# Designing a nanobody against RevA

The target was the fibronectin-binding protein RevA from Borreliella: MDSILSEISNFKNDTDDEKFKEYKNKINKLKERLKYVSNAELKEKITKLQGLFQDKLAAKLAALKLAKQTIEGLLDEDNAKQTIWKEAKLVGVTIKFRGSNASGKGEQMSKEAVEQIDKIIKFLEESTN

The starting nanobody, numbered sequentially along its chain: QVQLVETGGGLVQPGGSLRLSCTASGFTFSTKLMTWYRQAPGKQRELVAVISASGSYTNYTDSVRGRFTISRDNTKNMVYLQMNSLKPEDTAVYYCNVFNNNSWGQGTQVTVSS

Here is the predicted structure of the unmutated complex.
């Protein structure tokens, strides 16, 4: 439990999205194993751990939504690719462009990046309670 | 039922300052990330600022970074937005909300004009 708390305390907005799911599963397993335990101190520690995890997850989701909002505003921008990579790095996301979009118009690059960020948002929203 | 009441808007000249306040109820305020949004006429509502439950993490949309400061008082269930160096493009109705909630208060009008 203390090792899980330590790891979650170090989560940042660029922490990989799979790590949030991994640690949600660890917390769920702890809650299930302690479901019938009457120890108030252990139950309070689980509540604190869950609270910290949800706060870190909300911060990550908010950062993803801010990055998405910035990218949506890049229609027809000459430096859209560079800005998209900057925003993606801040939130720990790798954006892949298809075909001619690697050198194409900013509007298409922004649309592809937003779609990929939305998939990550949806994935992480599975870990909210 | 989430309830949100925004106050502190007004008319101000460019370069001026305003402080918005939000009173929140109907949920456990101290455990939730809080947000400010704004909506200018004819535009979609946009996220302006966020603050984590403890207040240790804040973030802003690029157009207000360095000029706006979000803060909270968990003992009063209040969130604030200090807006400095206001520009005409900051003119909007401002809304607070709890993160991921789809119900809105009435907002508070901020108008920045010379």
């Amino acid at each position: 439990m203390d090792s899980i708390l330590s790891e979650i305390s170090n989560f940042k907005n660029d922490t990989d999205d799979e790590k949030f799911k991994e640690y949600k599963n660890k917390i769920n397993k702890l809650k299930e194993r302690l479901k019938y335990v009457s120890n108030a101190e252990l139950k309070e520690k689980i509540t604190k751990l869950q609270g910290l995890f949800q706060d870190k997850l909300a911060a990550k989701l908010a950062a993803l939504k801010l990055a998405k909002q910035t990218i949506e505003g890049l229609l027809d921008e000459d430096n859209a690719k560079q800005t998209i990579w900057k925003e993606a790095k801040l939130v720990g996301v790798t954006i892949k462009f298809r075909g001619s979009n690697a050198s194409g118009k900013g509007e298409q690059m922004s649309k592809e990046a937003v779609e990929q960020i939305d998939k990550i948002i949806k994935f992480l929203e599975e870990s909210t309670n | 039922q989430v309830q949100l009441v925004e106050t502190g808007g007004g008319l101000v000249q460019p370069g001026g300052s305003l402080r918005l306040s939000c009173t929140a109820s109907g949920f456990t305020f101290s455990t939730k990330l809080m947000t400010w949004y704004r909506q200018a006429p004819g535009k979609q509502r946009e996220l302006v600022a966020v603050i984590s439950a403890s207040g240790s993490y804040t973030n802003y949309t690029d157009s207000v970074r360095g000029r706006f400061t979000i803060s909270r008082d968990n003992t009063k269930n209040m969130v604030y937005l200090q807006m400095n160096s206001l520009k005409p493009e900051d003119t909007a109705v401002y809304y607070c909300n709890v993160f991921n909630n789809n119900s809105w208060g009435q907002g508070t009008q901020v108008t920045v004009s010379s």

All structures and binding effects here, however plausible, were computed rather than measured.

## CDR1 and the edge of CDR2

The first trial put isoleucine in place of the binder's Leu33 and histidine in place of Ser52. The variant looked like a far worse binder in the predictions than the starting design, our initial template. Leu33 had rested against the target's Ala58, and Ser52 had grazed its Asp55. Afterward, no reliable pose emerged. Isoleucine branches nearer the backbone than leucine and histidine outsizes serine, so either might have spoiled the fit.

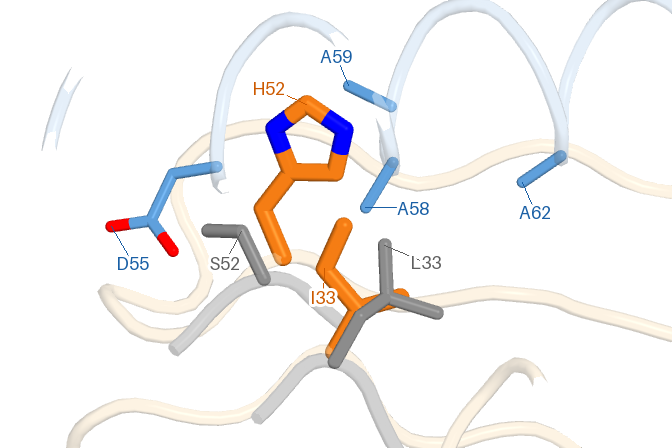
Isoleucine in place of Leu33 and histidine in place of Ser52 near the target's Asp55 and Ala58, with old side chains gray, new ones orange and target residues blue. These views use one predicted model apiece and draw its polar contacts as dashes; some don't hold up in repeat predictions, and the text doesn't count them.

Modeling suggested that, with histidine in place of Leu33 and arginine in place of Ser52, the binder lost much of its affinity. It again lacked a credible pose. Arginine could in principle pair with the target's Asp55, but a polar ring may be a poor substitute for leucine against its Ala58.

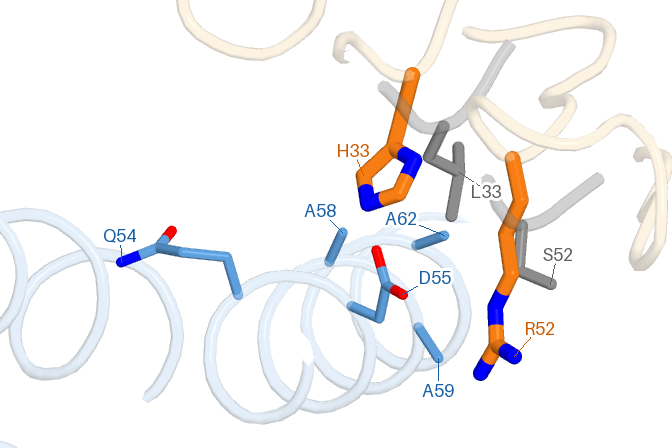
Histidine in place of Leu33 and arginine in place of Ser52, beside the target's Asp55 and Ala58.

## CDR3 and its neighboring loops

With histidine in place of Ser54 and arginine in place of Asn100, predicted binding improved. Ser54 had brushed the target's Asp55, while His54 found no lasting partner. In CDR3, Asn100 had hydrogen-bonded to the target's Lys65; the longer, positive Arg100 instead lay against its Leu61 and formed a salt bridge with its Glu125. That made arginine the likelier contributor, though it was not tested alone. This variant became the template.

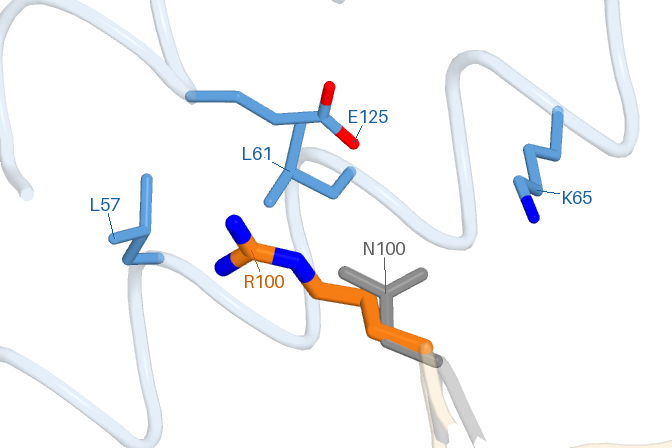
Arginine in place of Asn100, with the target's Leu61, Lys65 and Glu125.

Methionine in place of Leu33, along with phenylalanine in place of Tyr57, badly impaired modeled binding. In the template, Leu33 covered the target's Ala58 and Ala59, while Tyr57 touched its Ala59 and hydrogen-bonded to its Asn13. Both mutations were conservative, yet the variant could not be placed with confidence, leaving the cause unclear.

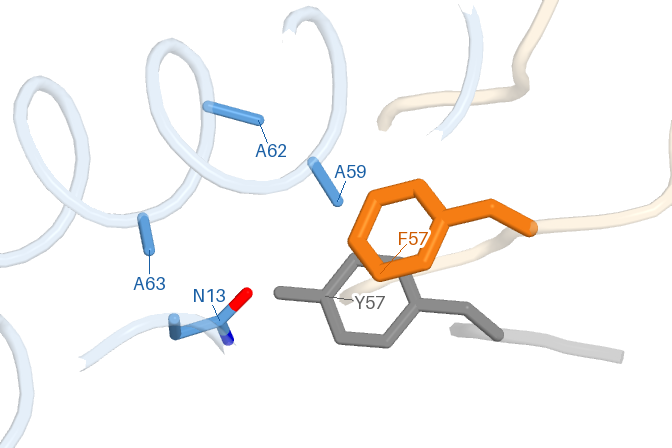
Phenylalanine in place of Tyr57, near the target's Asn13 and Ala59.

The next trial put arginine in place of Ala53, methionine in place of Tyr57 and leucine in place of Asn59, all in CDR2. Predicted binding fell steeply. Ala53 had made a backbone hydrogen bond with the target's Asp55, Tyr57 had met its Asn13 and Ala59, and Asn59 had leaned on its Leu66. No trustworthy pose remained to show which change mattered.

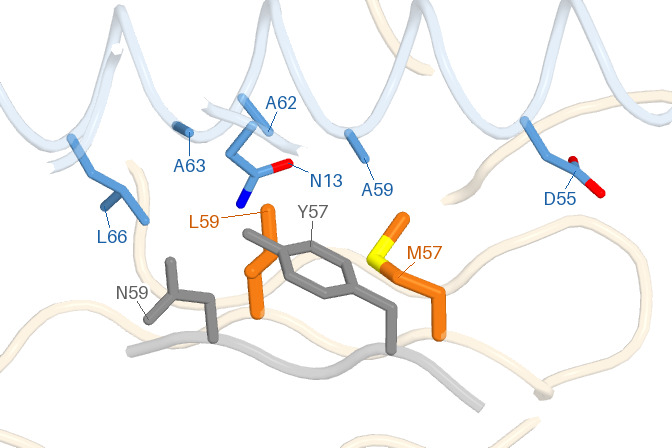
Leucine in place of Asn59 and methionine in place of Tyr57, with the target's Asn13, Ala59 and Leu66.

The variant with tryptophan in place of Tyr57 and histidine in place of Phe99 looked like a much weaker binder in the model, and had no dependable pose. Tryptophan brought a larger ring to the site by the target's Asn13. Phe99 had covered the target's Ala58, Leu61 and Ala62, a nonpolar patch that probably suited histidine less well.

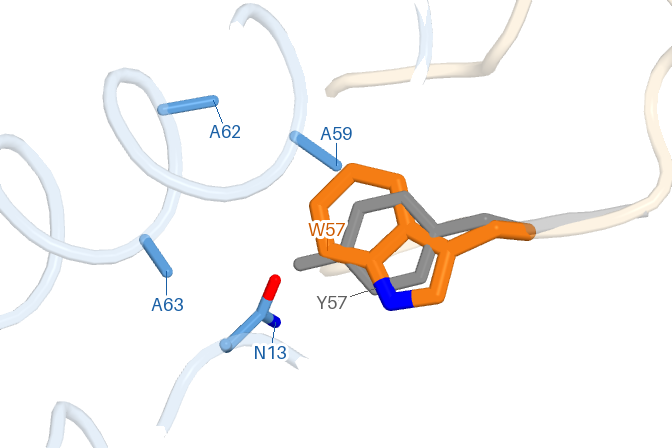
Tryptophan in place of Tyr57, overlaid on the earlier pose near the target's Asn13 and Ala59.

## Around the target's Asp55 and Ala58

Modeling suggested that, with asparagine in place of Ser52 and methionine in place of Ala53, the binder gained affinity. Where serine had only skimmed the target's Asp55, Asn52 pressed against it and formed a hydrogen bond. Met53 kept the backbone bond to that aspartate and added packing against it and the target's Leu52. Closer coverage here plausibly outweighed the loss of Arg100's contact with the target's Leu61. Both mutations entered the template.

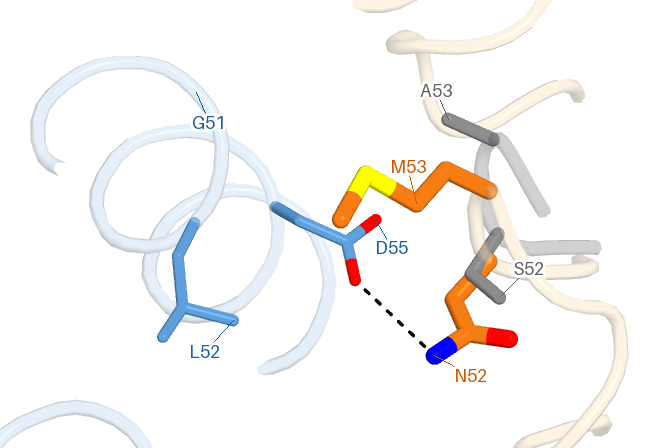
Methionine in place of Ala53 and asparagine in place of Ser52, with the target's Gly51, Leu52 and Asp55.

With alanine in place of Phe99 and tyrosine in place of Arg100, predicted binding worsened greatly. In the current template, Phe99 lay across the target's Leu57, Ala58 and Leu61, and Arg100 hydrogen-bonded to its Thr128. Removing both the hydrophobic ring and the flexible positive side chain may explain why no convincing pose was found.

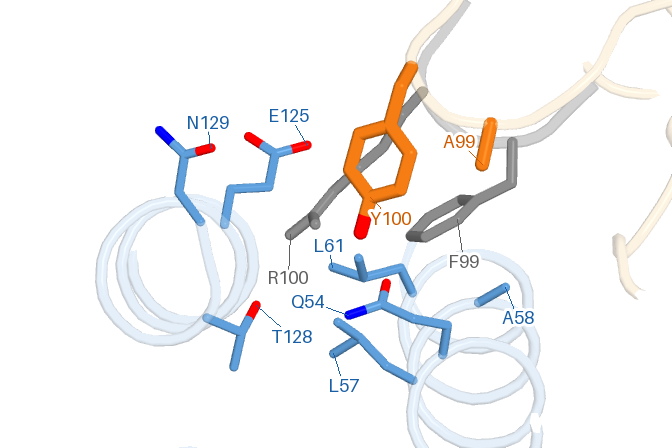
Tyrosine in place of Arg100 and alanine in place of Phe99, overlaid on the earlier pose by the target's Leu57, Leu61 and Thr128.

Tyrosine in place of Leu33, phenylalanine in place of Met53 and isoleucine in place of Asn59 together impaired modeled binding severely. Tyr33 hydrogen-bonded to the target's Asp55 and kept contact with its Ala58, but not its Ala59. Ile59 touched the target's Ala63 as well as Leu66, and CDR3 gained some packing. However, Phe53 lost the backbone bond to the target's Asp55 and the contact with its Leu52, and the binder's Asn52 stopped packing on the aspartate. The new contacts apparently did not make up for the old.

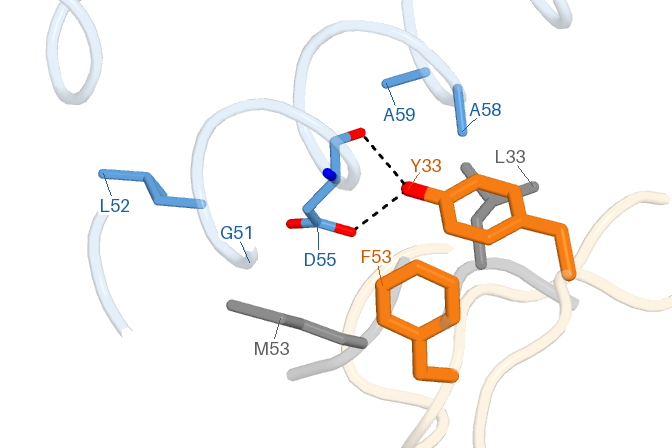
Tyrosine in place of Leu33 and phenylalanine in place of Met53, with the target's Leu52, Asp55, Ala58 and Ala59.

With proline in place of Asn52, aspartate in place of His54 and lysine in place of Tyr57, predicted binding rose. The contacts did little to explain it. Pro52 gave up the hydrogen bond to the target's Asp55, Asp54 was as unengaged as histidine had been, and Lys57 dropped tyrosine's contacts with the target's Asn13 and Ala59. Elsewhere, Arg100 gained a hydrogen bond to the target's Gln54. Proline may have helped by stiffening CDR2. All three mutations were carried forward, so Tyr57 had proved dispensable in this setting.

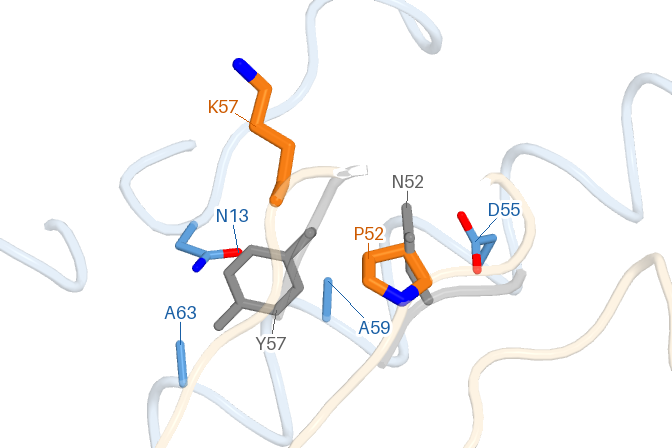
Lysine in place of Tyr57 and proline in place of Asn52, near the target's Asn13, Asp55 and Ala59.

## The target's Gln54, Thr128 and nearby helix surface

The variant with isoleucine in place of Val50 and glutamine in place of Arg100 looked like a worse binder than the template in the predictions. Ile50 kept valine's contact with the target's Ala62 and reached its Leu66. The binder's Glu46 gained a hydrogen bond to the target's Gln69 and Phe99 packed more widely, while the binder's Leu47 left the target's Ala62. Perhaps more telling, the shorter, neutral Gln100 lost arginine's bonds to the target's Gln54 and Thr128, only brushing its Leu61, Lys65 and Glu125.

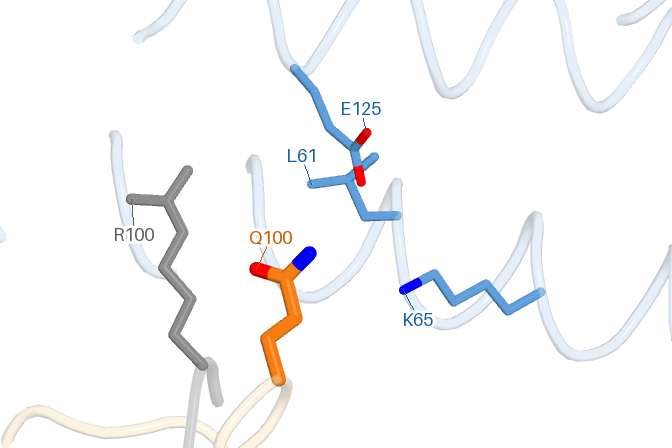
Glutamine in place of Arg100, with the old binder overlaid on the new pose by the target's Leu61, Lys65 and Glu125.

Another trial restored three starting residues: serine in place of Pro52, alanine in place of Met53 and asparagine in place of Arg100. Modeling suggested a large loss of affinity. The pose shifted, and Asn100 held no steady contact. Ser52, like proline, only grazed the target's Asp55, while Ala53 lost methionine's packing and backbone bond there. The binder seemed to have loosened its hold with both loops.

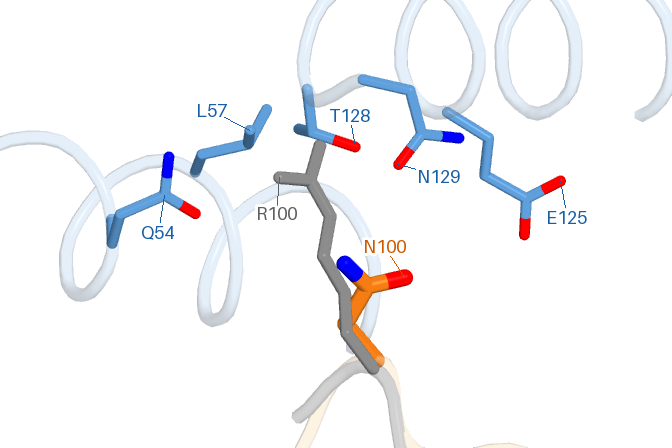
Asparagine in place of Arg100, near the target's Gln54, Glu125 and Thr128.

With histidine in place of Pro52, asparagine in place of Met53 and valine in place of Arg100, predicted binding worsened sharply, and the pose became uncertain. The CDR2 mutations altered both residues beside the target's Asp55, and valine's side chain could not replace arginine's hydrogen bonds to its Gln54 and Thr128.

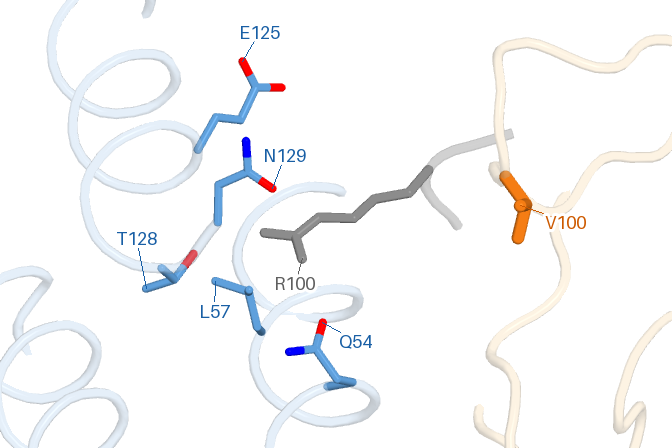
Valine in place of Arg100, overlaid on the earlier pose near the target's Gln54 and Thr128.

Serine in place of Pro52, paired with glycine in place of Arg100, greatly impaired modeled binding. No reliable pose emerged. Proline had made little contact, whereas glycine removed the side chain reaching the target's Gln54 and Thr128. Both mutations may also have made their loops floppier.

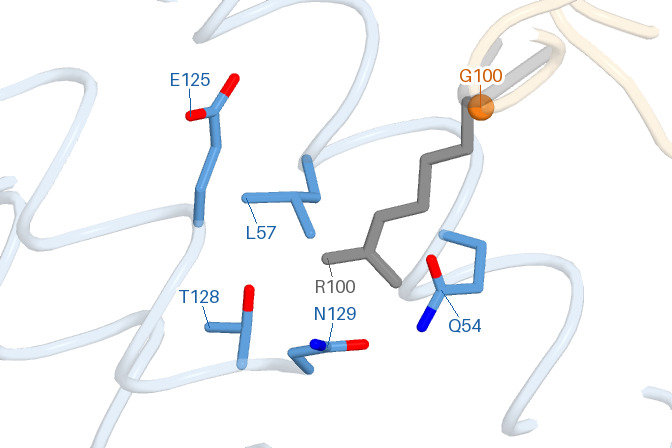
Glycine in place of Arg100, overlaid on the earlier pose near the target's Gln54 and Thr128.

With asparagine in place of Leu33 and histidine in place of Met53, predicted binding fell a long way. The model could not settle on a pose. Polar side chains had replaced the nonpolar ones lying against the target's Ala58, Ala59 and Asp55, which may have weakened the packing.

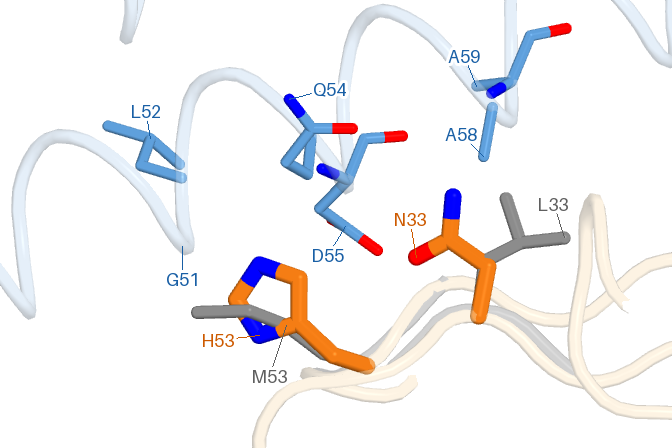
Asparagine in place of Leu33 and histidine in place of Met53, overlaid on the earlier pose by the target's Asp55, Ala58 and Ala59.

## The whole interface

The best design carried Pro52, Met53, Asp54, Lys57 and Arg100. It had a confidently modeled interface and was predicted to bind far better than the starting nanobody.

Its sequence was: QVQLVETGGGLVQPGGSLRLSCTASGFTFSTKLMTWYRQAPGKQRELVAVIPMDGSKTNYTDSVRGRFTISRDNTKNMVYLQMNSLKPEDTAVYYCNVFRNNSWGQGTQVTVSS

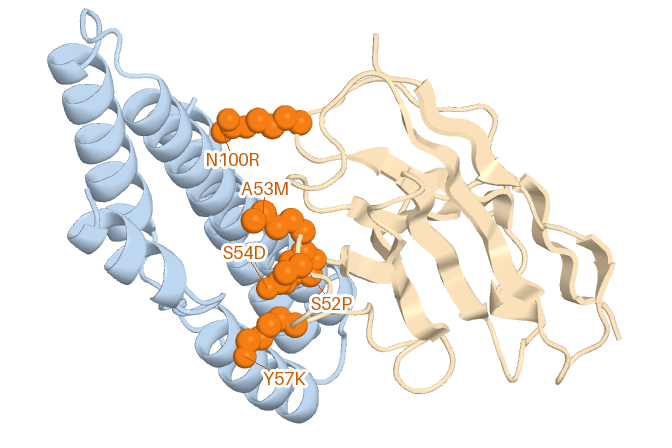
The final complex, with the target pale blue, the binder pale orange and side chains that differ from the start as orange spheres.

The predictions favored nonpolar cover for the target's helix from Leu57 to Leu66, supplied by the binder's Leu33, Leu47, Val50 and Phe99, with Asn59 also resting on it. Polar contacts flanked this patch. The binder's Leu47 backbone and Thr61 bonded to the target's Gln69, and its Asp62 to the target's Thr70, though near the like-charged Glu87. At the other end, the models favored a flexible methionine at binder position 53, packing and backbone-bonded against the target's Asp55, and a long hydrogen-bond donor, arginine, at position 100. Binder positions 54 and 57 accepted charged residues without steady contacts.

The changes to avoid, on these predictions, were replacing the binder's Leu33, Phe99, Met53 or Arg100, and putting histidine or arginine at its position 52. Every such variant fared worse, although each carried other mutations, so no single residue was shown to be essential.